Mutating a minibinder against the repressor Rex

The target was Rex, a bacterial redox-sensing transcriptional repressor. Its site combined a stretch of arginine-rich loop with neighboring helices and strands.

Target sequence: MGGKVINPKVIERLILYRRSLLMDGEARSGQIYSHEMAVLAGVSAPQVRRDVMAIGYSGSPITGYDRQALLRALGEMIDPPEPESVALVGVGDIGRGILHYFQGRRPRLAIAALFDKDPDKVNRVIHGCRSYPVEEIARVVPSLKIRVAIISVPGFAAQDVADRLVNAGVRGILNYAPIRLKLPEGIYIENRDVILSLEKIAYFARQT

Starting binder, 65 residues: MLTEEEKEDIKQNYRNFIRAKMLYYPDELAGLSRAELKEKLLSDYPFFEEAKAHLEEVFDEFIPE

All structures and binding effects were predicted from computer-generated interfaces, and none was measured. Each trial mutated the template, the best binder so far.

Trial 1 introduced p.Ile10Leu, p.Asn16Gly, p.Tyr24Phe and p.Leu37Lys, and was predicted to bind more strongly than the starting binder. In the binder's first helix, Phe24 still packed against target Arg18, Leu22, Arg106 and Pro107, but lost the hydrogen bond to Arg106. Those side chains offer ample nonpolar surface, so the ring may have sufficed. Leu10 stayed on target Gly128, Gly16 only grazed target Gly104, and position 37 remained off the interface. No single mutation could be credited, and all four entered the template.

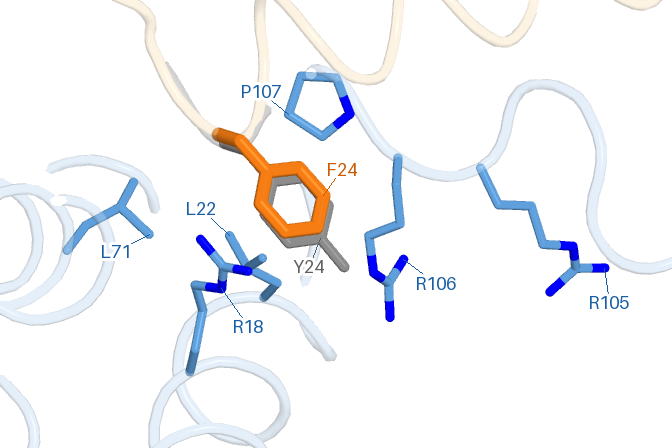
Binder p.Tyr24Phe near target Arg18, Leu22, Arg106 and Pro107, with the old side chain gray, the new one orange and target residues blue. Each close-up shows one of several predicted models, with close polar atoms joined by dashes; the text goes by what most predictions agree on, which may be fewer bonds.

In trial 2, with p.Leu2Glu, p.Tyr25Glu and p.Asp27Ser in the sequence, predicted affinity was far lower. No reliable binding arrangement emerged. In the template, Leu2 touched target Val125, while in the loop after the first helix Tyr25 hydrogen-bonded to target Asp79 and Asp27 formed a salt bridge with target Arg72. Glu25 might have been repelled by Asp79, and serine could offer Arg72 no charge.

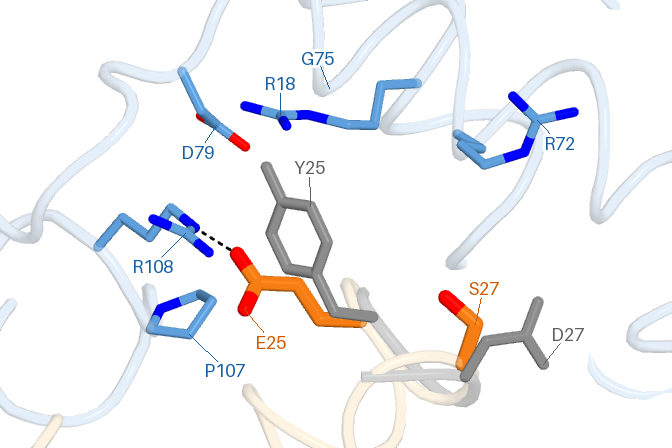
Binder p.Tyr25Glu and p.Asp27Ser near target Arg72, Asp79 and Arg108.

Trial 3 set p.Phe17Tyr, p.Phe24Tyr and p.Asp27Glu against the template, and the predicted advantage lay heavily with the template. Tyr17, in the first helix, kept its backbone hydrogen bond to target Gly104 and its packing on Pro107. Tyr24 regained the bond to target Arg106, and Glu27 still paired with target Arg72. These contacts did not explain the decline.

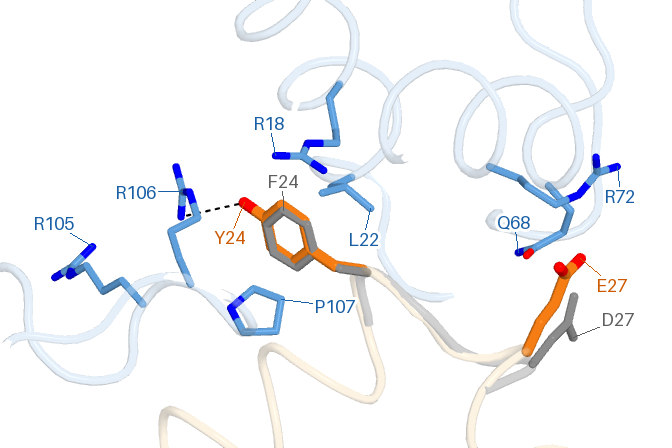
Binder p.Phe24Tyr and p.Asp27Glu near target Arg18, Arg72 and Arg106.

For trial 4, p.Phe17Pro, p.Leu23Glu, p.Phe24Leu and p.Asp27Glu, the computed call was much worse. The binder could not be placed with confidence. Proline may have disrupted the first helix, glutamate put a charge where Leu23 had rested on target Leu22 and Gly25, and Leu24 lacked the ring that had covered target Arg106 and Pro107.

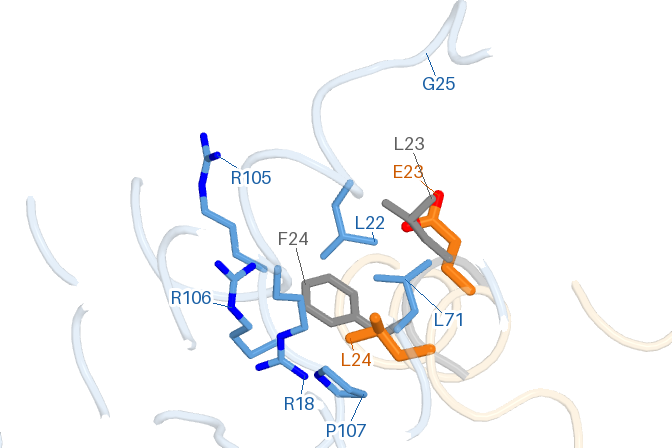
Binder p.Phe24Leu and p.Leu23Glu near target Leu22, Gly25 and Pro107.

In trial 5, p.Phe24Tyr, p.Asp27Glu, p.Asp44Leu and p.Pro46Ser sharply decreased the binder's expected affinity. Tyr24 and Glu27 behaved as in trial 3. In the second helix, Leu44 gave up the contact with target Pro83 and only brushed Pro107, while Ser46, in the following loop, left target Ala110 and Ala112. Binder Phe17 moved from target Pro107 to Gln103, Gly104 and Ala110. The cost could not be assigned to any one change.

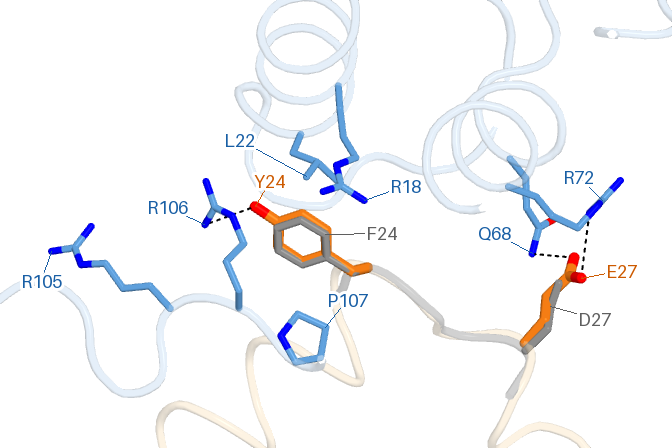
Binder p.Phe24Tyr and p.Asp27Glu beside target Leu22, Arg72 and Pro107.

Trial 6 combined p.Asn13Ser, p.Met22Thr, p.Tyr25Phe and p.Phe48Trp, and greatly destabilized the modelled complex. Ser13, in the first helix, kept the hydrogen bond to the target His127 backbone but no longer reached Gln103. Phe25 still packed on target Asp79, Pro107 and Arg108 but could not hydrogen-bond to Asp79, suggesting that this hydroxyl was useful. Trp48 retained the loop contacts with target Val125 and Arg130, and position 22 stayed clear of the target.

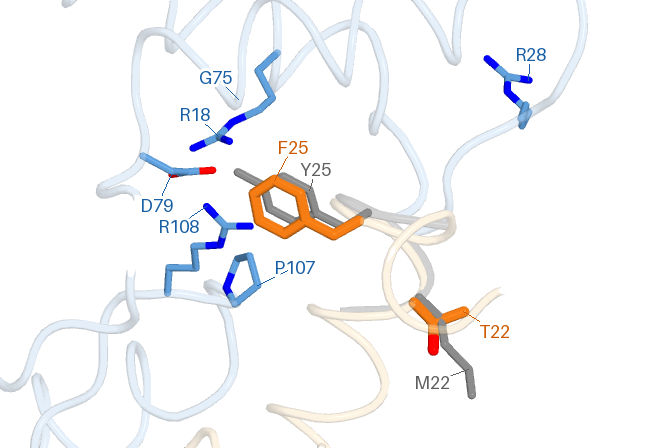
Binder p.Tyr25Phe and p.Met22Thr with target Asp79, Pro107 and Arg108.

The trial 7 variant, p.Ala20Phe, p.Lys21Arg, p.Phe24Trp and p.Tyr25Lys, was expected to bind far more weakly than the template. The binder shifted. Trp24 left the patch around target Arg18 and Leu22 for Asp79, Pro80, Glu82 and Pro83, and Lys25 bonded to the Pro80 backbone instead of Asp79. Phe20 traded target Arg106 for Arg108, Arg21 left target Pro107, and binder Glu28 lost its salt bridge with Arg108. The larger side chains at 20 and 24 may not have fitted the original seat.

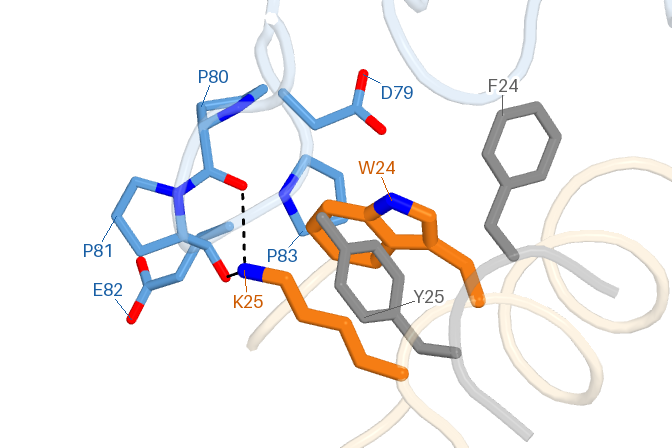
Binder p.Phe24Trp and p.Tyr25Lys near target Asp79 to Pro83, with the old binder overlaid on the new pose.

Once trial 8 added p.Phe17Trp, p.Leu23Phe, p.Asp27Glu and p.Glu50Asp, computed affinity was much lower. Trp17 gained a hydrogen bond to the target Pro107 backbone, Phe23 reached target Glu26, Arg28 and Leu71, and Glu27 held target Arg72. In the third helix, however, Asp50 lost the salt bridge to target Arg130, probably because it was too short. The added contacts did not rescue the combination.

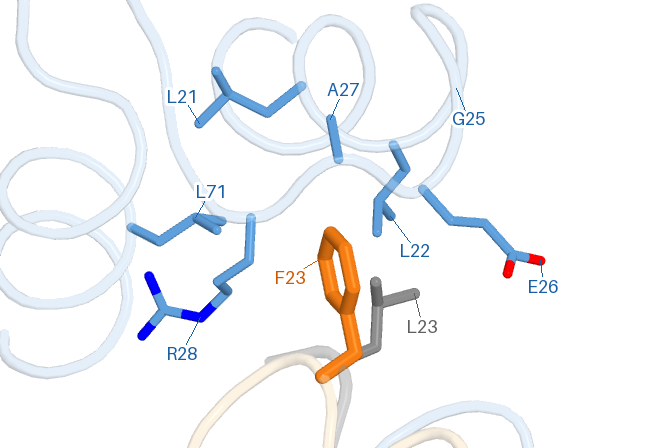
Binder p.Leu23Phe near target Leu22, Glu26, Arg28 and Leu71.

Trial 9 compared p.Glu6Gln, p.Asn13Gln, p.Glu28Leu and p.Glu50Asp with the template, which kept a wide predicted lead. The variant had no dependable pose. Leu28 removed the charge facing target Arg108, and Asp50 again shortened the partner of target Arg130. Gln6 neutralized a residue lying on target Val125, and Gln13 may have been too long for the bond to the target His127 backbone.

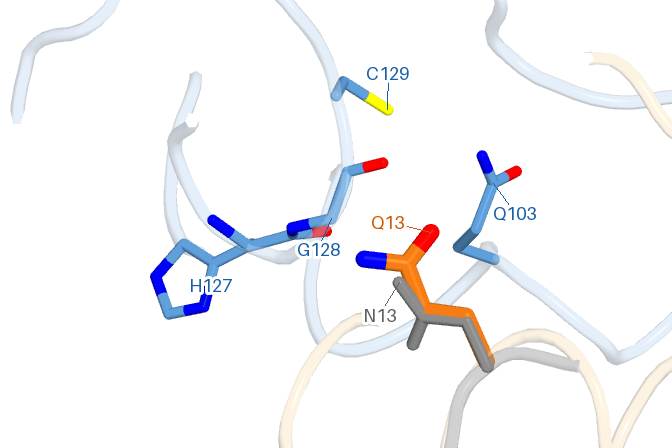
Binder p.Asn13Gln near target Gln103 and His127, with the variant overlaid on the earlier design's pose.

Trial 10 made p.Asp9Ser, p.Asn13His, p.Tyr45Leu and p.Glu50Arg, and the predicted verdict was far worse. Arg50 replaced the salt bridge to target Arg130 with a like charge, a plausible penalty. Leu45 lost the faint contacts with target Gln103 and Ala110, and binder Phe17 lost its backbone bond to target Gly104. On the other hand, Ser9 gained a bond to the target Gly128 backbone, and His13 added packing on His127 and Gly128.

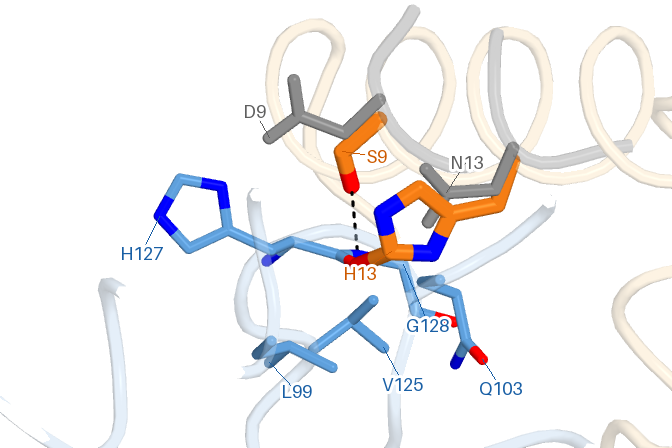
Binder p.Asn13His and p.Asp9Ser near target Gln103, His127 and Gly128.

In trial 11, p.Ala20Ile, p.Tyr25Glu, p.Asp44Glu and p.Pro46Gln greatly reduced the binder's predicted affinity. Its placement was too uncertain to read contacts. Ala20 had sat against target Arg106 and Pro107, where isoleucine, like phenylalanine earlier, may have been too bulky. Glu25 again sacrificed the ring beside target Asp79. The other mutations altered residues that had rested on target Pro83, Ala110 and Ala112.

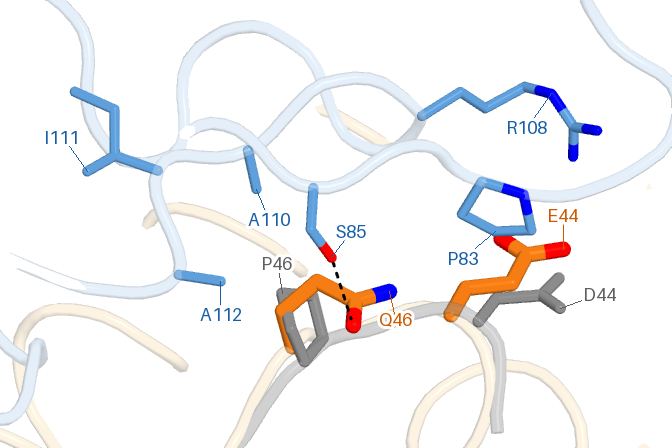
Binder p.Pro46Gln and p.Asp44Glu near target Pro83, Ala110 and Ala112.

The outcome of trial 12, p.Leu23Asn, p.Phe24Tyr, p.Asp44Leu and p.Phe62Tyr, was a much less stable predicted complex. Polar Asn23 scarcely met target Leu22, and Leu44 only skimmed target Pro83, so lost packing may have contributed. Position 62 lay off the interface. Tyr24 again bonded to target Arg106; every return to tyrosine had fared poorly, though always alongside other mutations.

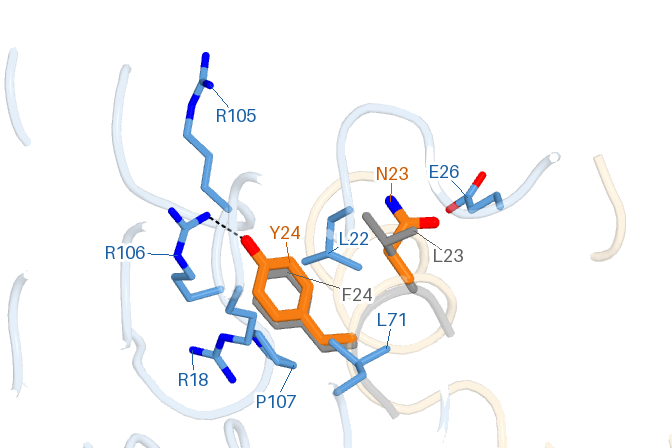
Binder p.Phe24Tyr and p.Leu23Asn near target Leu22, Leu71 and Arg106.

The trial 13 variant, p.Glu5Ala, p.Gly16Arg, p.Phe17Tyr and p.Asp44Ile, was predicted to bind far less strongly than the template. Arg16 gained hydrogen bonds to the backbone of target His100 and Gln103 but came close to Arg105, and repulsion may have outweighed the gain. Tyr17 and Ile44 preserved their predecessors' contacts, and position 5 had no lasting contact either way.

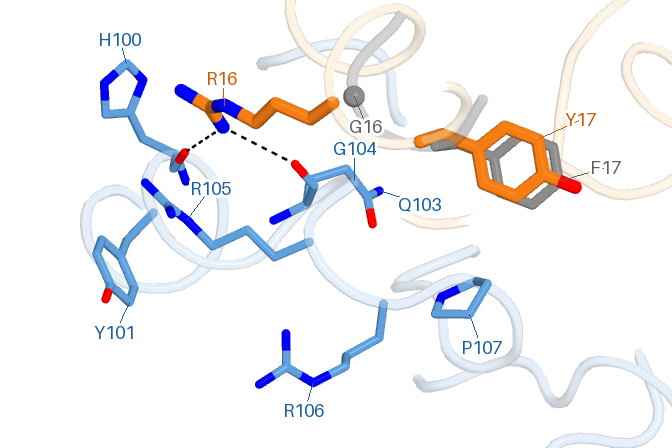
Binder p.Phe17Tyr and p.Gly16Arg near target His100, Gln103, Gly104 and Arg105.

With trial 14's p.Glu6Asp, p.Lys21Arg and p.Tyr45Phe in place, expected affinity was lower. Asp6 stayed on target Val125, Arg21 stayed on target Pro107 without the close approach to Arg108, and Phe45 packed more firmly on target Ala110. Binder Phe17 lost its backbone bond to target Gly104, but otherwise the contacts offered little explanation.

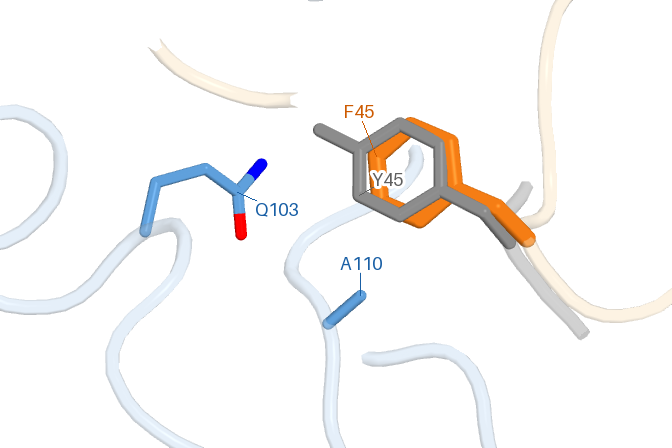
Binder p.Tyr45Phe near target Gln103 and Ala110.

Trial 15 weighed p.Asp9Leu, p.Leu10Ser and p.Pro46Leu against the template, and the predicted advantage went to the variant. Leu9 packed on target His127 as aspartate had, perhaps giving the ring a better nonpolar partner. Ser10 hardly reached target Gly128, and Leu46 left target Ala110 and Ala112. Binder Glu6 came off target Val125 and Lys21 off Pro107, while Phe17 moved from Pro107 onto Gln103, Gly104 and Ala110. Phe17 had done the same in trial 5, so that move alone did not explain the gain. All three mutations were kept.

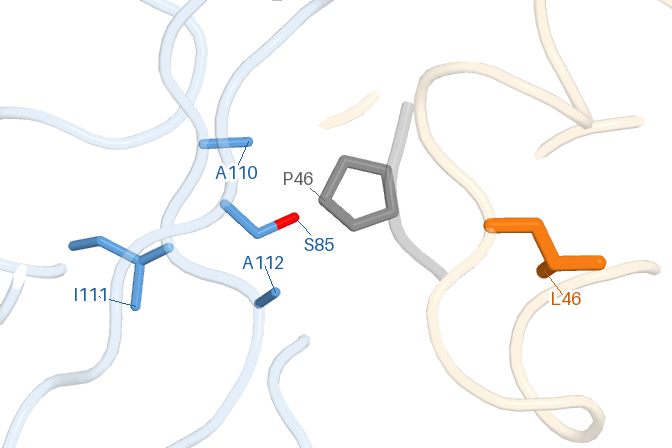
Binder p.Pro46Leu near target Ala110 and Ala112.

This was the best design overall, with a confidently modelled interface and stronger predicted binding than the start. It carried p.Asp9Leu, p.Ile10Ser, p.Asn16Gly, p.Tyr24Phe, p.Leu37Lys and p.Pro46Leu. Binder Phe47 now covered target Ala110 and Ala112, and binder Lys40 paired with target Glu82.

Final binder: MLTEEEKELSKQNYRGFIRAKMLFYPDELAGLSRAEKKEKLLSDYLFFEEAKAHLEEVFDEFIPE

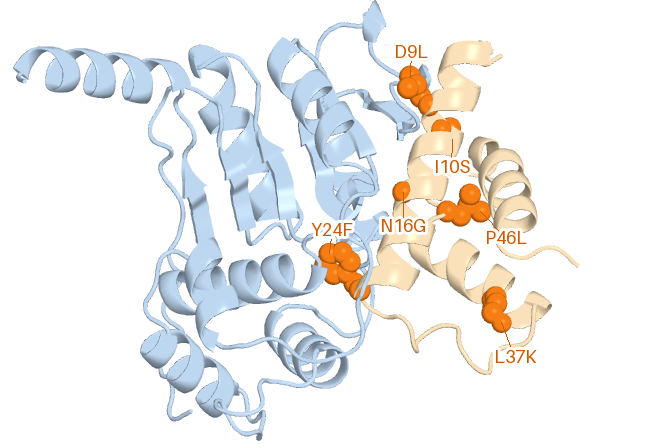
The whole final complex, with the target pale blue, the binder pale orange and side chains differing from the start as orange spheres.

Although no mutation was tested alone, the predictions favored a largely nonpolar face on the binder's first helix: Leu9 on target His127, Phe17 by Gly104, a small Ala20 against Arg106 and Pro107, and Leu23 and Phe24 around Leu22. Binder Phe48 covered target Val125 and Arg130. The favored polar contacts were binder Asn13 to the target His127 backbone, Tyr25 to Asp79, and the acids Asp27, Glu28 and Glu50 to Arg72, Arg108 and Arg130, respectively. The predictions disfavored combinations that removed or resized those acids, put new positive charge beside target arginines, enlarged positions 20 or 24, or placed proline at 17. Extra hydrogen bonds alone were no guide to stronger predicted binding.